# Antibody Fv variants against a bacterial carboxypeptidase regulatory-like domain-containing protein

Target sequence: MQYRIWLLIFTFFIIVSCEKAPETKAIITVNDINGNPVQGATVWLSQNGQISPQGTVSNISDQQITDSQGQTVHIFDLEKVLNIDAQKTQGNDFLSGSDVIKLVKNETVFKTVQIN

Starting Fv, numbered sequentially along each chain: VH: QVQLPESGPRLVKPSETLSLTCSVSGEVDKNVAITWTWIRQHPGKGLEWIGNIQHDGDTNYSPSLKTRLTISIDTSKNQFYLRLNSATAADTAVYYCARAKPERTPSGPYLDTMDVWGQGTTVTVSS VL: DIVMTQSPLSLPVTPGEPASISCRSSQSLLDSYGNNLLDWYLQKPGQSPQLLIYLDSNRYSGVPDRFSGSGSGTYFTLKISRVEAEDVGVYYCMQSIHGRFTFGQGTKVEIK

Computed backbone of the complex, before any changes:
């Protein structure tokens, strides 16, 4: 009787403890100068590369297009520091913005970038 | 490799609509914000940008063609289209479609470059 | 729209010699990040145009080292350090700082 109860309790803890670790994730929100979310903007997350005659050349780690809430979702295996670049062409206007994000292992990190 | 074959009637009568299709073949990354572009080249002349359509359907048109020009996209077919109403002999040209793909900058965001072009299709407007 | 003006419009060259093409814009092509949004294209005889140089000075993939771009603001130069027979064709500059792109008139490079 007691042995069966302990087996059930032990089995329950094993099942719960086997859940997948949370993803290492960045959520980027792109806003215009009025603070409104921008759909259809491109977001690049990149690491610093070697310096070239044209300046610092960044290595792209991920690239996404913002959804109807102005957001992109980027999933990584490891912690890292990434440059954020965002761009949208609206009519004849080229709008852009940049920032930096530090990812934390198994956490979601949020960053808002304004384009103008 | 991405390829952009242009297709449509090679002969168009004056006052009719010039209609072309650009078919996108090969590997297309949905996370790259492609701008699909139409360019034309009159006989013995240089390149003329005529318009584009962004991945979200937003369009830009050359001011000289704006009143006659429609560019549209069908993402389910991987095709984009050119319609030029009220064609005249002055619309006789080779028509190119091109992909404007984001390219990295030394210090900022990626900016569009036209890295892939179709082979071009000749359209003649005459009676 | 931004007017792009190339010079010369015709450039006869001797193989092995350098060549230089200039491009002027009616407005500055310098963005707020300090990039010059000027591209160079080559259209070889009977072919579609191909990208050579983007953002003034960056060679596109597979473009030989003999091609170089330089300039700033409203004046830009494409140089070919040692012209080869395969370099013949029409060279175009193009601005991409506005959503409505514009080309220069083209420079025809041909062997003397």

All structures and binding effects here were computed and would need experiments to confirm them.

## CDR-H3 and the VL loops

VH P102E+R104H was predicted to be severely damaging. VH P102 had packed against target W44, while VH R104 grazed target V57 and N59. The variant could not be placed reliably, so its contacts were unknown. Trading a rigid, nonpolar ring for a charge beside tryptophan was one possible cause.

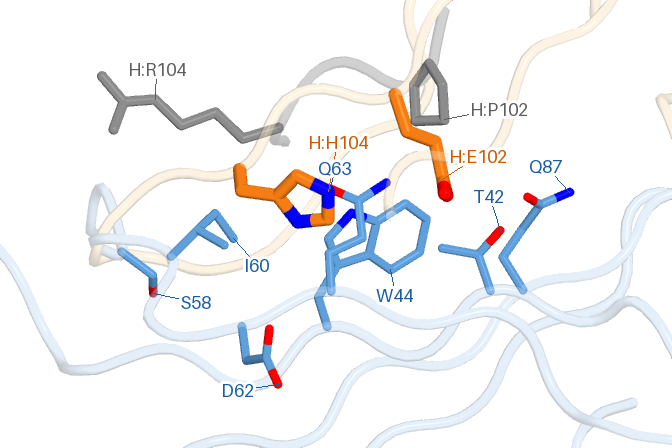
VH P102E+R104H overlaid on the earlier pose near target W44, S58 and I60, with old side chains gray, new ones orange and target residues blue. These views use one predicted model apiece and draw its polar contacts as dashes; the description keeps to bonds found in a majority of the models.

VH L111P + VL S57P was predicted to be tolerated, leaving the starting design as the incumbent. VH 111 gave up packing on target F94, and VL 57 stayed out of steady contact. New hydrogen bonds to target Q87, N92 and S96 may have offset this and the loss of CDR-L3 contacts with target N92.

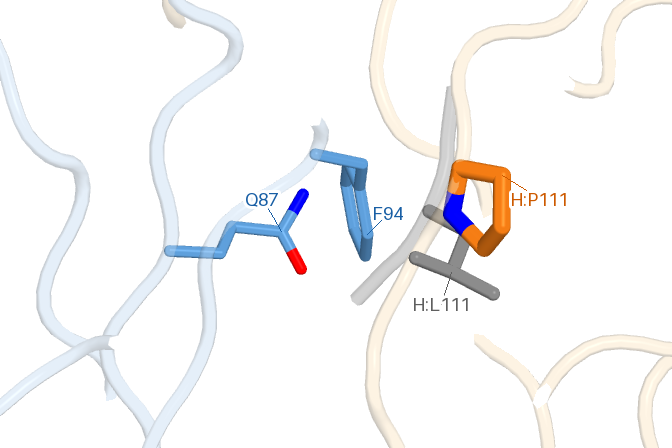
VH L111P with target Q87 and F94.

VH Y110R + VL S57G proved damaging in the prediction. VH Y110 had rested against target W44, whereas VL S57 had no lasting contact. No dependable pose emerged to distinguish the effects of the added charge and the more flexible glycine.

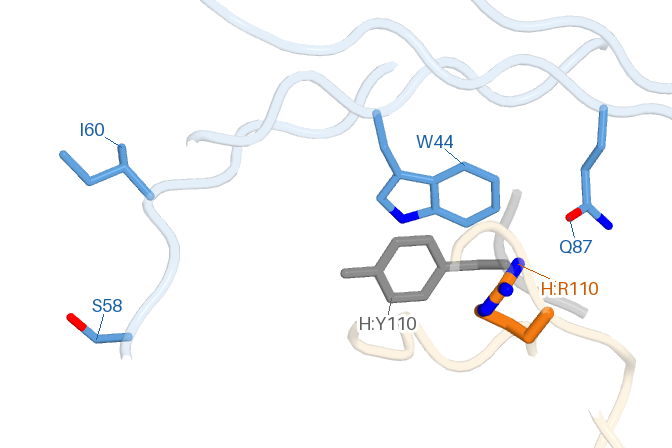
VH Y110R with target W44, S58, I60 and Q87.

VH S107R + VL D31N was predicted to be advantageous and became the incumbent. Neither position touched the target steadily before or after, so contacts did not explain the gain. Both mutations made the Fv more positive, which may have suited a target with a net negative charge.

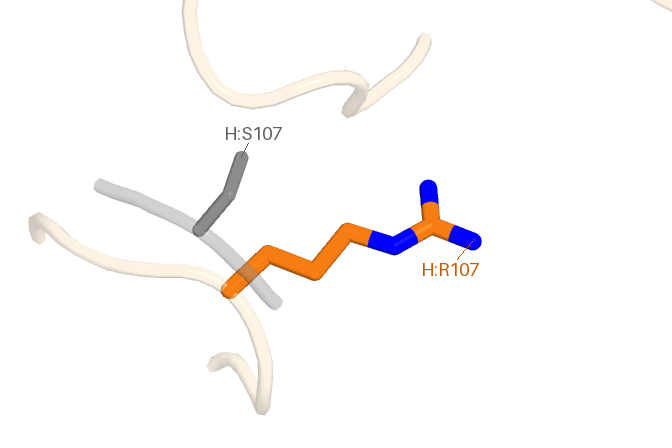
VH S107R, with no target residue close enough to draw.

## The surface around target W44, S58 and F94

For VH P109G+L111P, the predicted effect was damaging. VH 109 stopped packing on target W44 and Q87, VH 111 left target F94, and VH A33 lost target I65. Shrinking both side chains probably removed nonpolar contact that nothing in this background replaced.

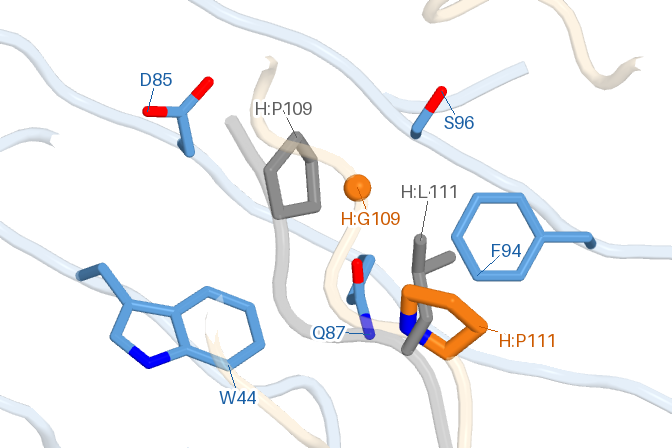
VH P109G+L111P with target W44, Q87 and F94.

VH R104H+L111P + VL S57P was predicted to be highly advantageous and replaced the incumbent. Where arginine had only skimmed the surface, VH H104 packed on target W44, S58 and I60 and hydrogen-bonded to S58 and D85. VL P57 settled against target Q54 and G55, although VH P111 only brushed F94.

Histidine's compact ring can both pack and hydrogen-bond, which suits this mixed aromatic and polar patch. The two prolines had been neutral on the starting design, pointing to histidine as a likely contributor, though the background had since changed.

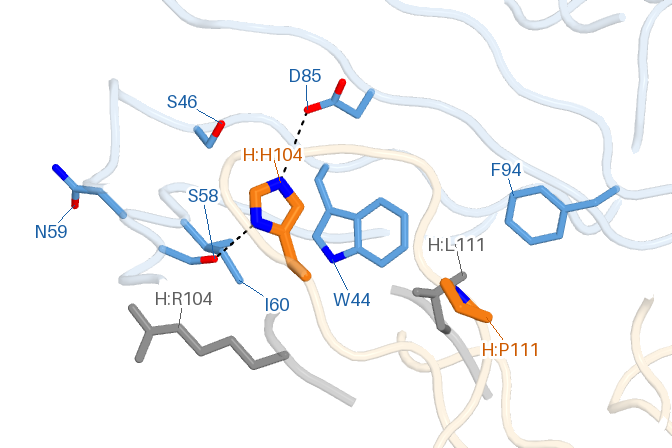
VH R104H+L111P with target W44, S58, I60, D85 and F94.

The prediction for VH P109D + VL Y33L+H98K was strongly damaging. In the incumbent, VH P109 packed on target F94, VL Y33 hydrogen-bonded to target S96, and VL H98 lightly touched target N92. The variant had no trustworthy pose. Placing a carboxylate by phenylalanine and removing the tyrosine hydroxyl were both plausible costs.

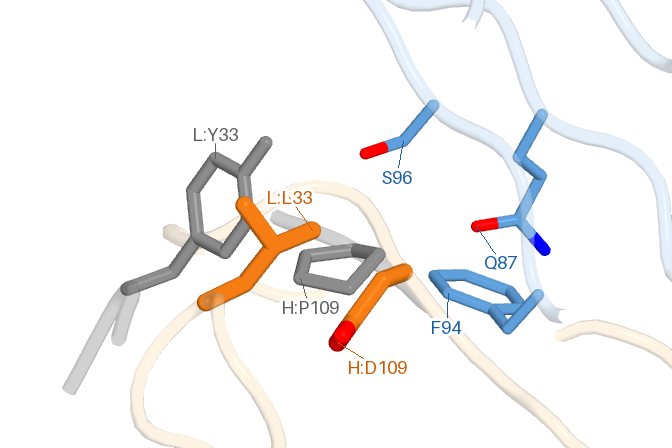
VH P109D + VL Y33L with target Q87, F94 and S96.

VH P109G+Y110S, predicted to be advantageous, was carried forward. VH 109 went from packing on target F94 to light contact with W44, D85, Q87 and F94. VH 110 kept its backbone hydrogen bond to target Q87, which needs no aromatic ring, and VH A33 regained target I65. Glycine had featured in a damaging pair earlier, so its value may have depended on neighbors such as VH H104 and S110.

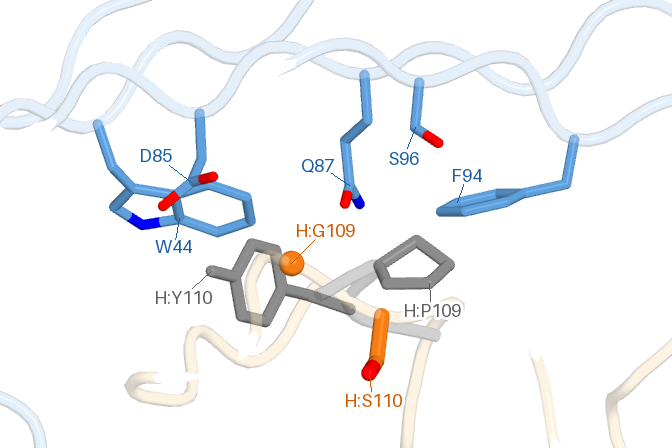
VH P109G+Y110S with target W44, D85, Q87 and F94.

VH V32Q+G109L + VL N58L was predicted to be very damaging. VH L109 packed on target W44, D85 and Q87, and VH 32 stayed peripheral. However, VL 58 lost its hydrogen bonds to target T56, which a leucine side chain cannot form, and VH P106 and R107 came off target I51. The added packing apparently did not compensate.

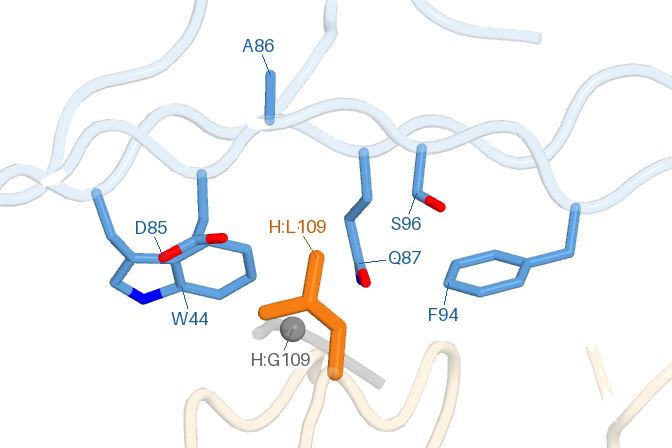
VH G109L with target W44, D85 and Q87.

VH E103I + VL L37D yielded a new incumbent, with an effect predicted to be advantageous. VH 103 still only grazed target W44, and VL 37 remained without steady contact. The gain may have been indirect: the VH T105 backbone hydrogen-bonded to target S58, VL S32 bonded to target S96, and VL Y33 packed on target D85.

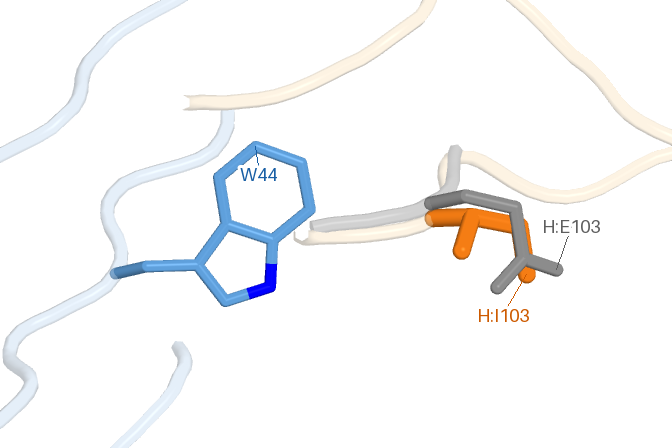
VH E103I with target W44.

## CDR-H2 and the other loops around the site

VH N60Y+R107W was predicted to be damaging. VH Y60 preserved the packing and hydrogen bond at target G91, and VH W107 extended its packing from target I51 to T56. Yet VH Q54 lost target T89 and VH D58 lost its bond to G91, suggesting that the added bulk disturbed the fit of CDR-H2.

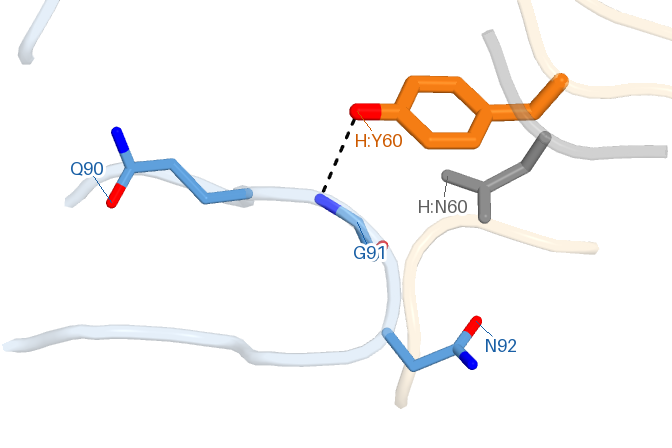
VH N60Y with target Q90, G91 and N92.

VH H55Y+P102K + VL P57L came out as severely damaging in the prediction. It replaced a histidine bonded to the target G40 backbone and prolines packed on target W44 and Q54/G55. With the binding mode unresolved, no single mutation could be blamed.

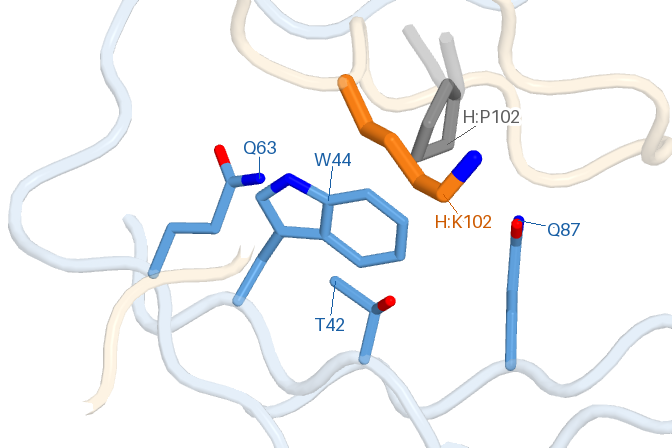
VH P102K with target T42, W44, Q63 and Q87.

A strongly damaging effect was also predicted for VH P102L + VL S32N. The original residues had packed on target W44 and hydrogen-bonded to target S96, respectively, and again no reliable pose was found. Leucine is nonpolar too, so proline's shape or backbone restraint may have mattered, although VH 102 was never mutated alone.

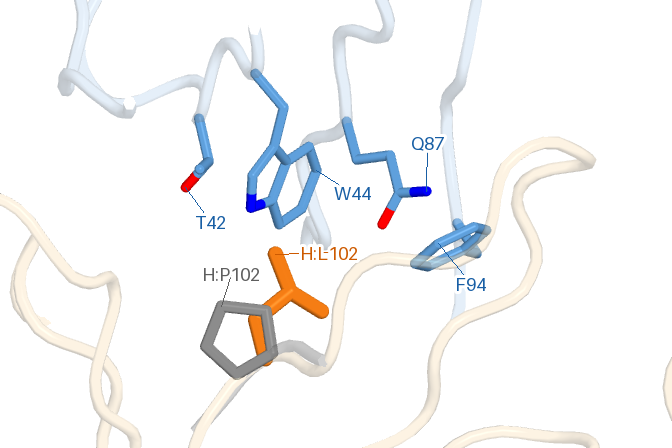
VH P102L with target W44, Q87 and F94.

VH I103Q + VL N31I was predicted to be damaging. Local contacts changed little: VH 103 still brushed target W44, and VL 31 still packed on target F94. VL Y33 gained bonds to target S98, but CDR-H2 lost contacts with target T89 and G91, perhaps the larger effect.

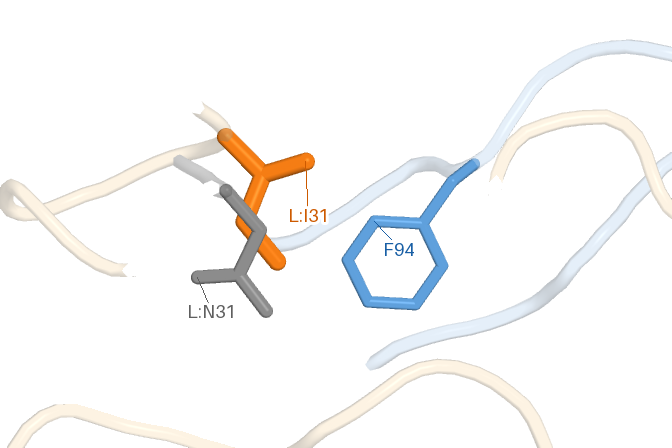
VL N31I with target F94.

With VH D58N+G108K, the predicted outcome was highly damaging. VH 58 lost its hydrogen bond to the target G91 backbone, while VH 108, formerly just touching target D85, packed on G55. The pose shifted, breaking backbone-mediated bonds from VH H55 to target G40 and from VH H104 and T105 to target S58. The loop may have lacked room for lysine.

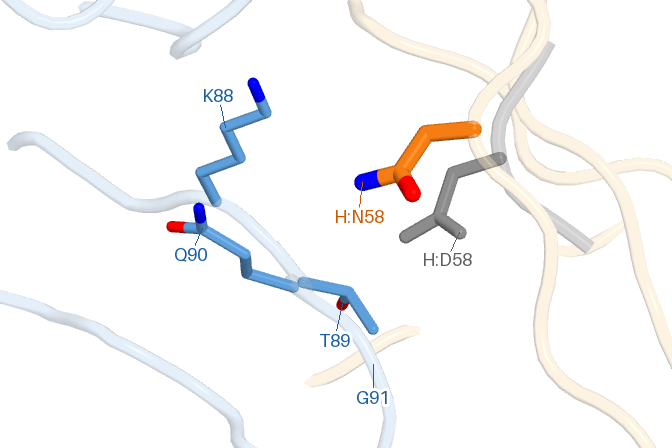
VH D58N with target T89, Q90 and G91.

VL N31D+N58L was predicted to be damaging. VL 31 loosened its hold on target F94, consistent with a carboxylate being a poor neighbor for that ring. VL 58 exchanged its hydrogen bonds to target T56 for packing on I51. Both variants carrying this leucine lost those bonds and fell behind the incumbent.

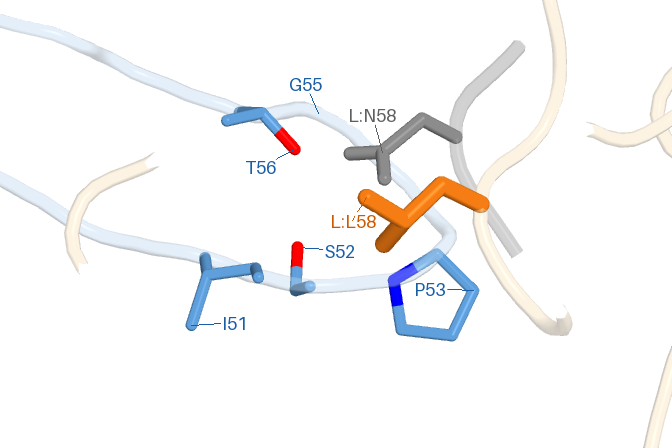
VL N58L with target I51, G55 and T56.

## The assembled interface

The best design carried VH E103I+R104H+S107R+P109G+Y110S+L111P and VL D31N+L37D+S57P. It had a confidently modelled interface and was predicted to be highly advantageous relative to the start.

Its sequence: VH: QVQLPESGPRLVKPSETLSLTCSVSGEVDKNVAITWTWIRQHPGKGLEWIGNIQHDGDTNYSPSLKTRLTISIDTSKNQFYLRLNSATAADTAVYYCARAKPIHTPRGGSPDTMDVWGQGTTVTVSS VL: DIVMTQSPLSLPVTPGEPASISCRSSQSLLNSYGNNDLDWYLQKPGQSPQLLIYLDPNRYSGVPDRFSGSGSGTYFTLKISRVEAEDVGVYYCMQSIHGRFTFGQGTKVEIK

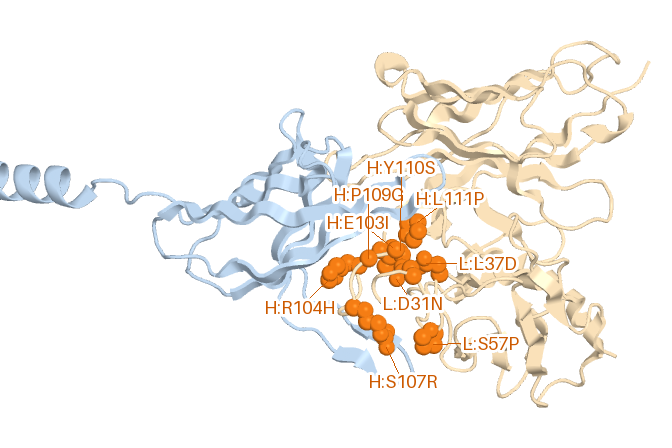
The final complex, with the target pale blue, the Fv pale orange and side chains differing from the start as orange spheres.

Although mutations were never tested singly, the predictions favored compact rings against target W44: proline at VH 102 and histidine at VH 104, which also bonded to target S58 and D85. VH P106 and R107 covered target I51, and small residues suited VH 108 to 110 in this background.

They also favored polar partners along the edges: VH Q54, H55, D58 and N60 for the target backbone at T89, G40 and G91, VH D56 for a salt bridge with target K88, and CDR-L3 for target N92. In VL, the preferred residues were uncharged N31 and aromatic Y33 by target F94, S32 bonding to target S96, P57 against target Q54/G55, and N58 bonding to target T56.

The predictions argued against replacing VH P102, placing carboxylates beside target F94, and adding bulk that gained local packing at the expense of hydrogen bonds to target T56, S58, T89 or G91.